Substitutions in a minibinder against a Flavobacterium DUF4468 protein

A helical phenylalanine, flanked by a second phenylalanine and a tyrosine, marks the binding site on this DUF4468 domain-containing protein from Flavobacterium branchiophilum. The binder is a 90-residue helical miniprotein. Nothing here is measured: all structures and effects on binding are model predictions.

Target sequence: MKYFILVISLFVIENSQAQNKHFTVNEGRLTWKTTFKTAEQQVLTAIAKNNPRYFIRKNENAGKSNKVNCTCKGSSFYMEQYFDFNFKVTTQNGSYTVEVSDIVFESEGDNNTNNHLEDFVLKRGKNTSFINTPKNFANLDCFDAYFKKHFVISDAEEIMP

Starting binder: SAETQLRLELDKLPLYAEDEDDDDNDPEIRKVKKIVLAIIKIIKQIVNAIAGDGDLSDDEKDKIFQALINIVKAIMDAFEAFKEAKRKLR

Modelled complex:
Amino acid sequence: MKYFILVISLFVIENSQAQNKHFTVNEGRLTWKTTFKTAEQQVLTAIAKNNPRYFIRKNENAGKSNKVNCTCKGSSFYMEQYFDFNFKVTTQNGSYTVEVSDIVFESEGDNNTNNHLEDFVLKRGKNTSFINTPKNFANLDCFDAYFKKHFVISDAEEIMP
Amino acid sequence: SAETQLRLELDKLPLYAEDEDDDDNDPEIRKVKKIVLAIIKIIKQIVNAIAGDGDLSDDEKDKIFQALINIVKAIMDAFEAFKEAKRKLR
């Protein structure tokens, strides 16, 4: 498990924050970040074409989701709700990196209660670590699979282990 | 709906209360945590009973669920305040 040790070491070096696969916590803020290999030159356009609920901002390297859903077998009740998120795409020659943030679940009704993913997956009061249960990690794996599926483009492959 | 929001609030609590953290080394905090978990379990049973009640109107159910949301939030605020008070006494 040499690469697993390297990932932990890099996490400790960068900010001493919790990490679970592609999810990282920094000062109570949860992000999902993954890099893909691709020969495609028009990455953001390809992502937008494949995802009609994703809206690109004016600078063309970032966008938002609108009322999307991801549910896996045995997931928690909150996973059944629609959610919104922000994303940013950074391109390099031969690769692109997607960063997802501000994952917010919608409640039914107009009460404007904010249900951030952080509220369900991080320990309350410490805001720097994941709730350490198999169910919580399974819920995060569901999100990981969802984002990989939707941000991969035709020829892309995930670089991460 | 108030039922949906209540179930979301309850989802925040069981994962939080079941996980080990630094405060779990304090025997009094562990005892109170078990009591909080038992109360949350009872509240879940009440939610299911109210949701399935055929004699209550939707408006009556919604008012009950809204009150339960406030109760759950108050319980968790009290638990966090208790833990903070214990940290200061250490």

The binder's first helix lies across target F77, Y78 and F120, and the acidic loop after it reaches target K123. Each mutant is compared with the template, the best design so far. Substitutions always refer to the binder.

L10->I + M76->A is computed to be favorable and becomes the template. Position 10, in helix 1, has no persistent target contact, and position 76, in helix 3, only grazes target R124 with either side chain. Elsewhere, binder S1 and T4 gain contacts with target S107, and Y16 replaces L15 against target I131, so the benefit may be indirect.

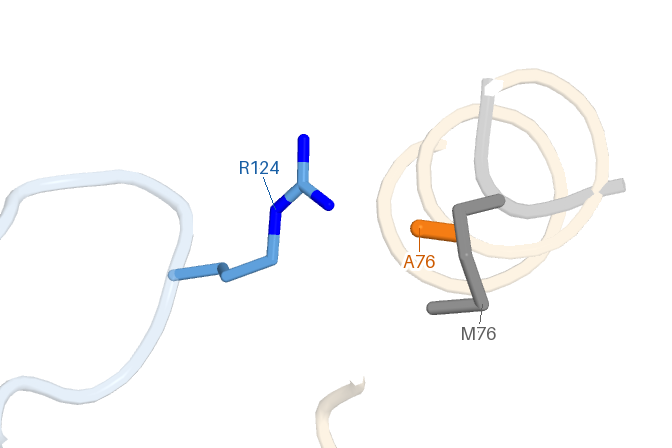
M76->A near target R124, with the old side chain in gray, the new one in orange and target residues in blue. In every panel, a dashed line is a polar contact in that particular model; the text goes by what most predictions agree on, which may be fewer bonds.

D21->E + I69->L is expected to be a weaker binder. Loop residue D21 forms a salt bridge with target K123, which the longer glutamate only brushes, suggesting that reach matters as well as charge. Position 69 stays clear of the target, while binder Q5 loses its hydrogen bonds to target S107 and N115.

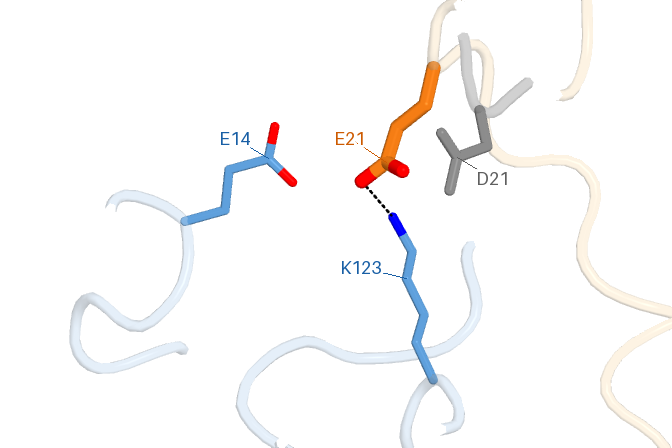
D21->E with target E14 and K123.

T4->N + E9->T + D11->W is strongly disfavored by the calculation, and no reliable complex emerges. In the template, T4 rests on target F77 and S107, E9 skims N115, and D11 hydrogen-bonds to the backbone of F77 and Y78. Tryptophan is far bulkier than aspartate and cannot accept those bonds, a plausible but unisolated cause.

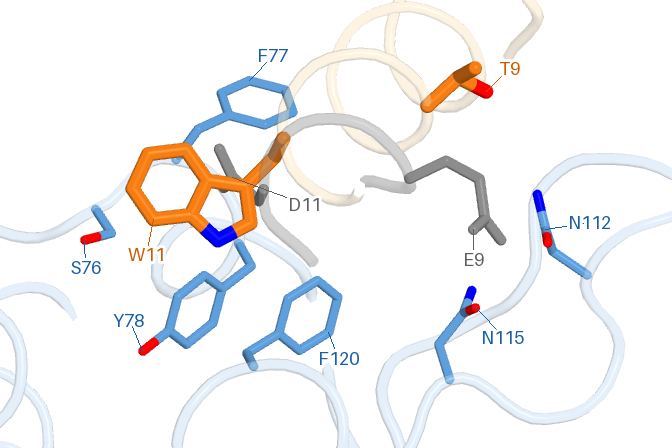
D11->W and E9->T with target residues including F77, Y78, N115 and F120.

S1->Y + K12->L is predicted to be highly deleterious, leaving the binding mode undefined. Binder S1 bonds to target S107 and E108 through its backbone alone. K12 lies against target F120, hydrogen-bonds to N115 and forms a salt bridge with D119. Leucine offers a hydrocarbon surface but neither polar interaction.

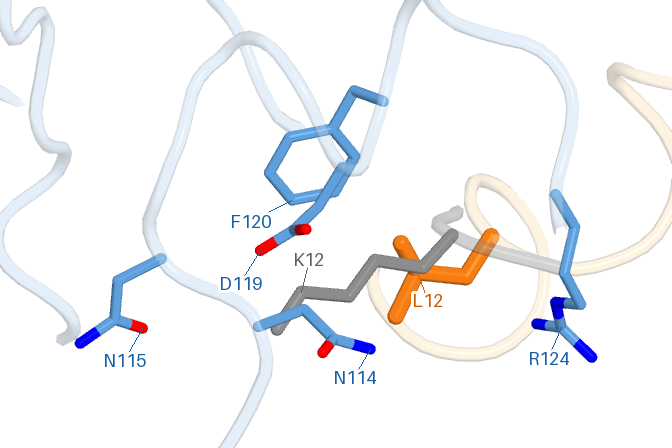
K12->L with target N114, N115, D119, F120 and R124.

The calculation disfavors T4->N + Y16->L + E80->Q. The more polar N4 loses threonine's packing on target F77 and S107, and L16 gives up the tyrosine's contacts with K123 and I131. In helix 3, Q80 lacks the charge that complements target R124 and hardly reaches it. Any of these losses could contribute.

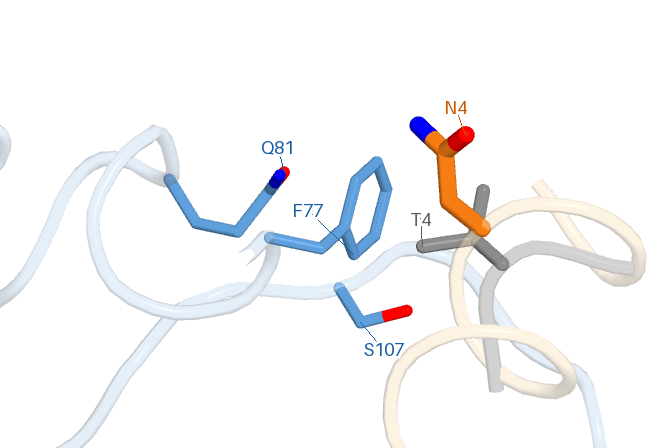
T4->N with target F77, Q81 and S107.

D22->E + K88->A is predicted to be neutral, and the template stands. Neither the loop position 22 nor position 88, at the end of helix 3, holds a lasting target contact before or after.

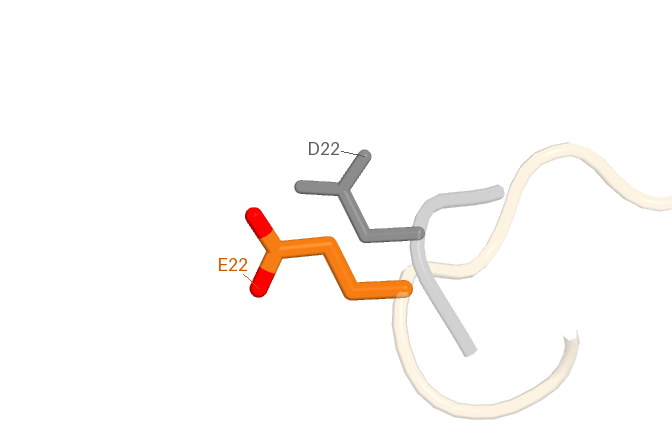
D22->E, with no target residue near enough to show.

L13->V + N25->R + V47->A is expected to be a stronger binder and is carried forward. These positions, in helix 1, the loop and helix 2, do not engage the target in either design. Binder S1, T4 and Q5 even lose contacts with target S107, so the interface does not explain the gain.

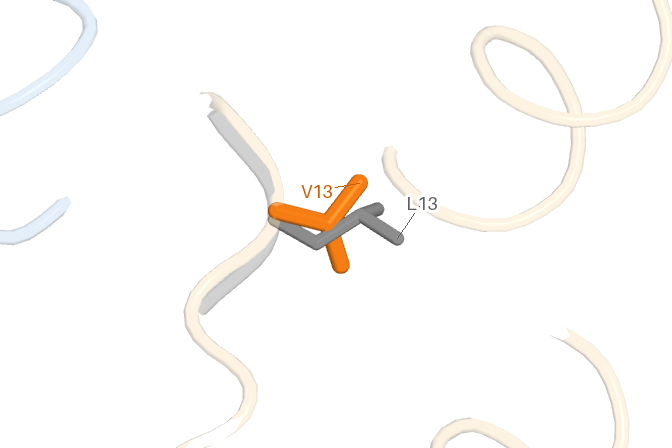
L13->V, with no target residue in range.

K12->R + E20->D is computed to be unfavorable. Arginine keeps the interactions with target D119 and F120 and the hydrogen bond to N115, but loses lysine's packing on N115 and its bond to the N114 backbone. In the loop, D20 gains a salt bridge to target K123 as binder D19 loses its own, an exchange with no obvious net benefit.

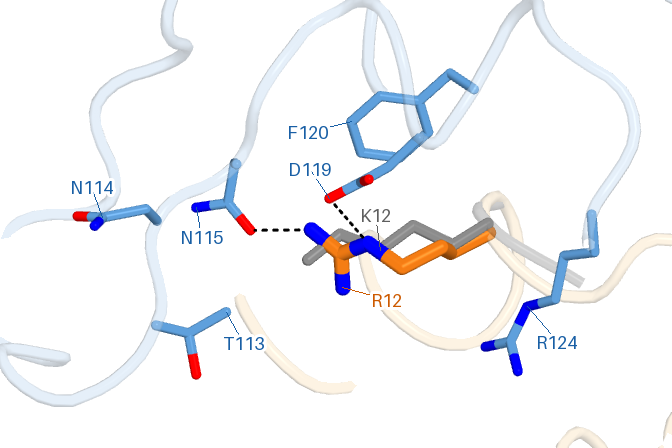
K12->R with target residues including N114, N115, D119 and F120.

K12->L + E20->K is expected to be a much weaker binder, with no dependable placement on the target. Leucine again removes the charge that pairs with target D119. E20 only grazes target N132, but a lysine there would add positive charge to a loop facing K123.

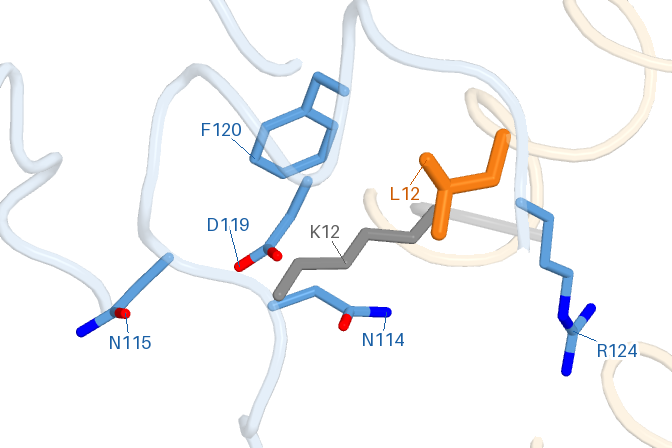
K12->L with target residues including N115, D119 and F120.

L8->I + K12->F + D21->N is computed to be strongly unfavorable, and the model cannot settle on a complex. Binder L8 nestles among target F77, Y78 and F120, where a beta-branched isoleucine may fit differently. Phenylalanine cannot supply the polar bonds of K12, while D21 only brushes target K123 in this template.

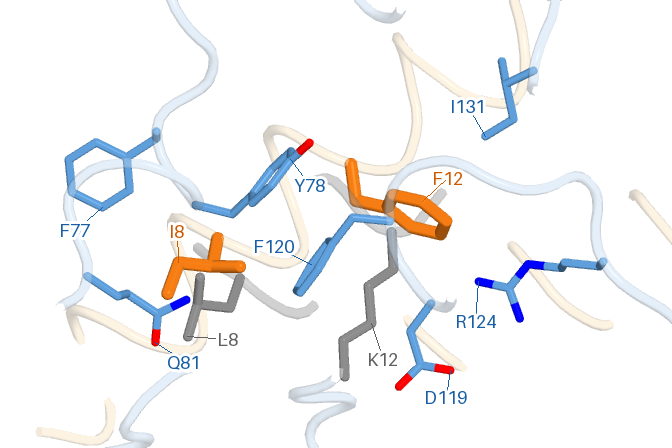
K12->F and L8->I with target residues including F77, Y78, D119 and F120.

S1->Y + K12->Y is heavily disfavored by the calculation and also lacks a credible bound structure. S1 contributes a backbone hydrogen bond to target E108. Tyrosine at 12 can donate a hydrogen bond but has no positive charge for target D119. That missing charge is common to the leucine, phenylalanine and tyrosine mutants, although each carries other substitutions.

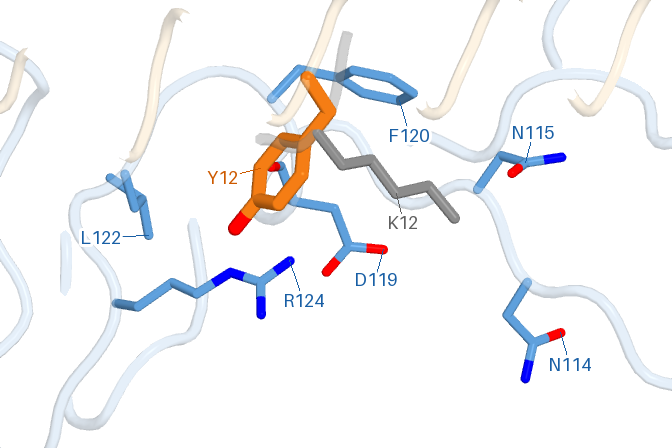
K12->Y, overlaid on the template's pose, with target residues including N115, D119 and F120.

T4->E + L8->H + D77->Y is predicted to be severely deleterious, with no trustworthy docking. T4 and L8 normally cover the target's aromatic patch, which probably suits glutamate and histidine poorly. Tyrosine also removes the salt bridge from binder D77, in helix 3, to target R124.

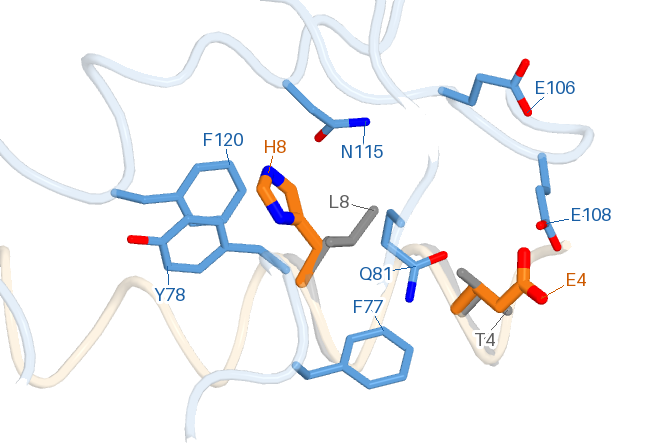
L8->H and T4->E, overlaid on the template's pose, with target residues including F77, Y78 and F120.

E9->D + E20->R + E80->I is expected to bind far more weakly. Positions 9 and 20 lose only glancing contacts, with target T113 and N115 and with N132 respectively, and I80 still lies against R124. Binder D19 loses its salt bridge to target K123, and K12 its packing on N115. Removing acids near target K123 and R124 while adding an arginine may explain the large penalty.

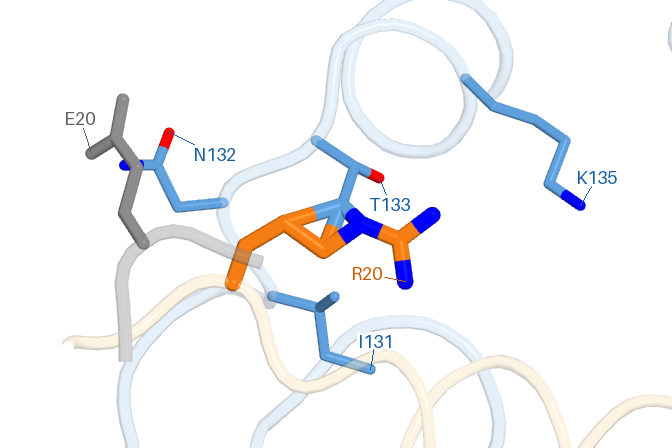
E20->R, with the template overlaid on the new pose, beside target I131, N132, T133 and K135.

Q45->E + N48->D is predicted to be beneficial and becomes the template. Both helix 2 positions remain away from the target, while binder S1, T4 and Q5 recover their contacts with target S107. The added negative charge might act at a distance, but no direct contact accounts for the result.

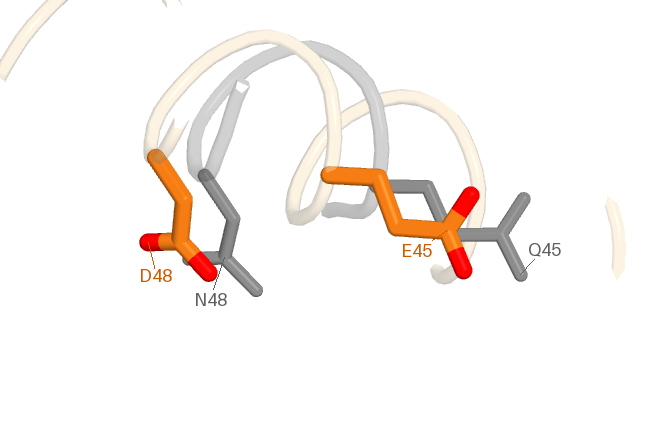
Q45->E and N48->D, with no target residue close enough to appear.

Y16->Q + D22->E + I43->L is computed to be unfavorable. Y16 lies against target K123 and I131 and hydrogen-bonds to the R124 backbone, whereas Q16 merely rests on R124. Positions 22 and 43 make no lasting contact. Binder D19 gains contacts with target I131 and N132, apparently without compensating.

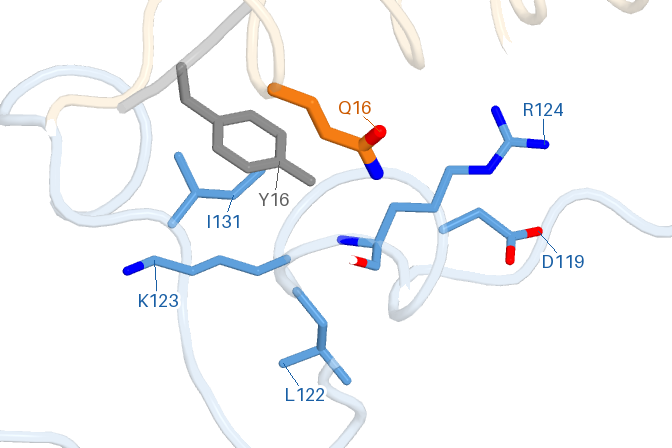
Y16->Q with target residues including K123, R124 and I131.

The calculation disfavors Y16->Q + D53->S + K86->R. Here Q16 only skims target T133 and replaces none of the tyrosine's interactions, a likely source of the penalty. Positions 53 and 86, in a loop and helix 3, stay outside the interface.

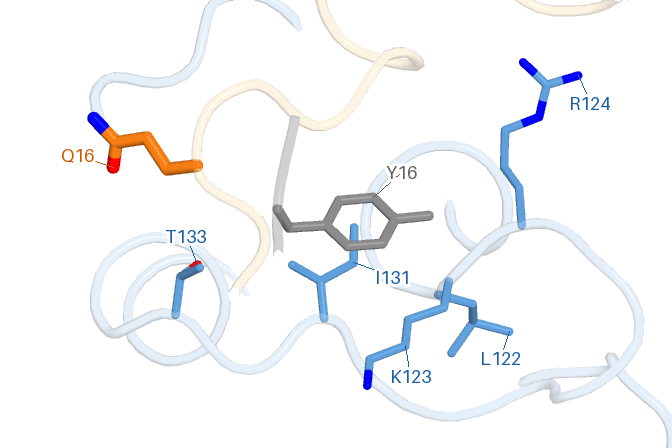
Y16->Q with target residues including K123, I131 and T133.

P14->E + Y16->Q + K88->A is expected to be a stronger binder and is adopted. Q16 now hydrogen-bonds to the backbone of target L122 and R124 and lies against K123, R124 and I131. E14 gives up the proline's contact with R124, and position 88 remains remote. Binder L15 settles on target Y78 and F120, while D11 shifts its packing from Y78 to F77. Removing a proline from helix 1 may let the helix seat Q16 and L15 better, although P14->E is never tested alone.

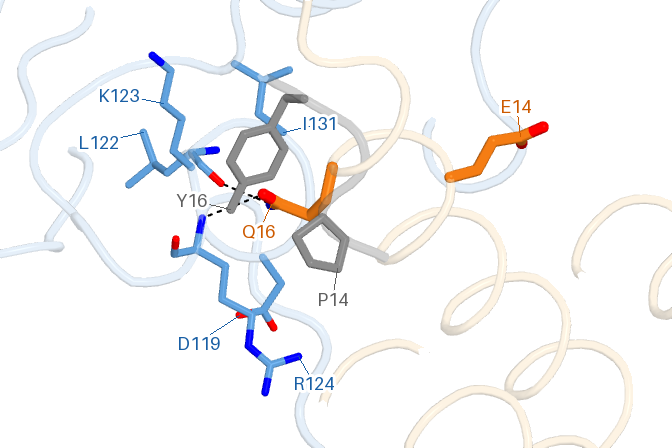
Y16->Q and P14->E, with the template overlaid on the new pose, beside target residues including L122, K123, R124 and I131.

This last mutant is the best overall, with a confidently modelled interface and much stronger predicted binding than the starting design. It carries L10->I + L13->V + P14->E + Y16->Q + N25->R + Q45->E + V47->A + N48->D + M76->A + K88->A.

Final binder: SAETQLRLEIDKVELQAEDEDDDDRDPEIRKVKKIVLAIIKIIKEIADAIAGDGDLSDDEKDKIFQALINIVKAIADAFEAFKEAKRALR

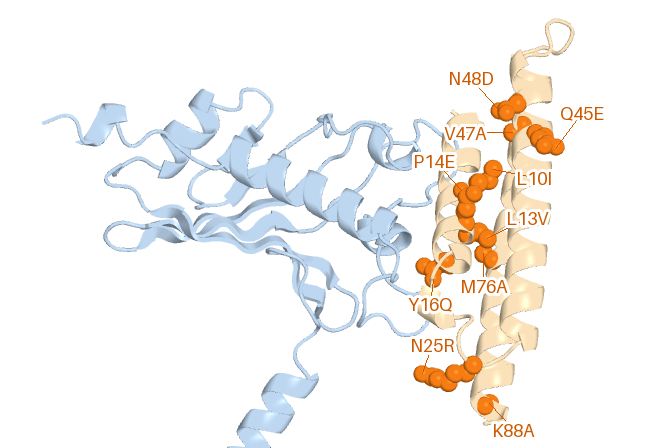
The final complex, with the target in pale blue, the binder in pale orange and side chains that differ from the start as orange spheres.

For this target, the predictions favor an interface carried by helix 1. Binder T4, L8 and L15 provide modestly sized nonpolar surfaces for the patch formed by target F77, Y78 and F120. D11 accepts hydrogen bonds from the backbone of target F77 and Y78, and Q5 bonds to S107 and N115. Position 12 appears to need lysine, whose chain lies on target F120 while its amine reaches N115 and D119. Position 16 needs to engage the target's K123 and R124 segment, which tyrosine does, and which glutamine does best in the design lacking P14.

The predictions also favor acids around the target's basic edge: binder D19 and D21 for K123, E18 for K135, and D77 and E80 for R124. They argue against uncharged residues at 12, basic residues at 20, a bulky residue at 11 and polar replacements at 4 or 8. Because every mutant combines substitutions, these preferences remain inferences, and several computed gains arise from positions with little or no target contact.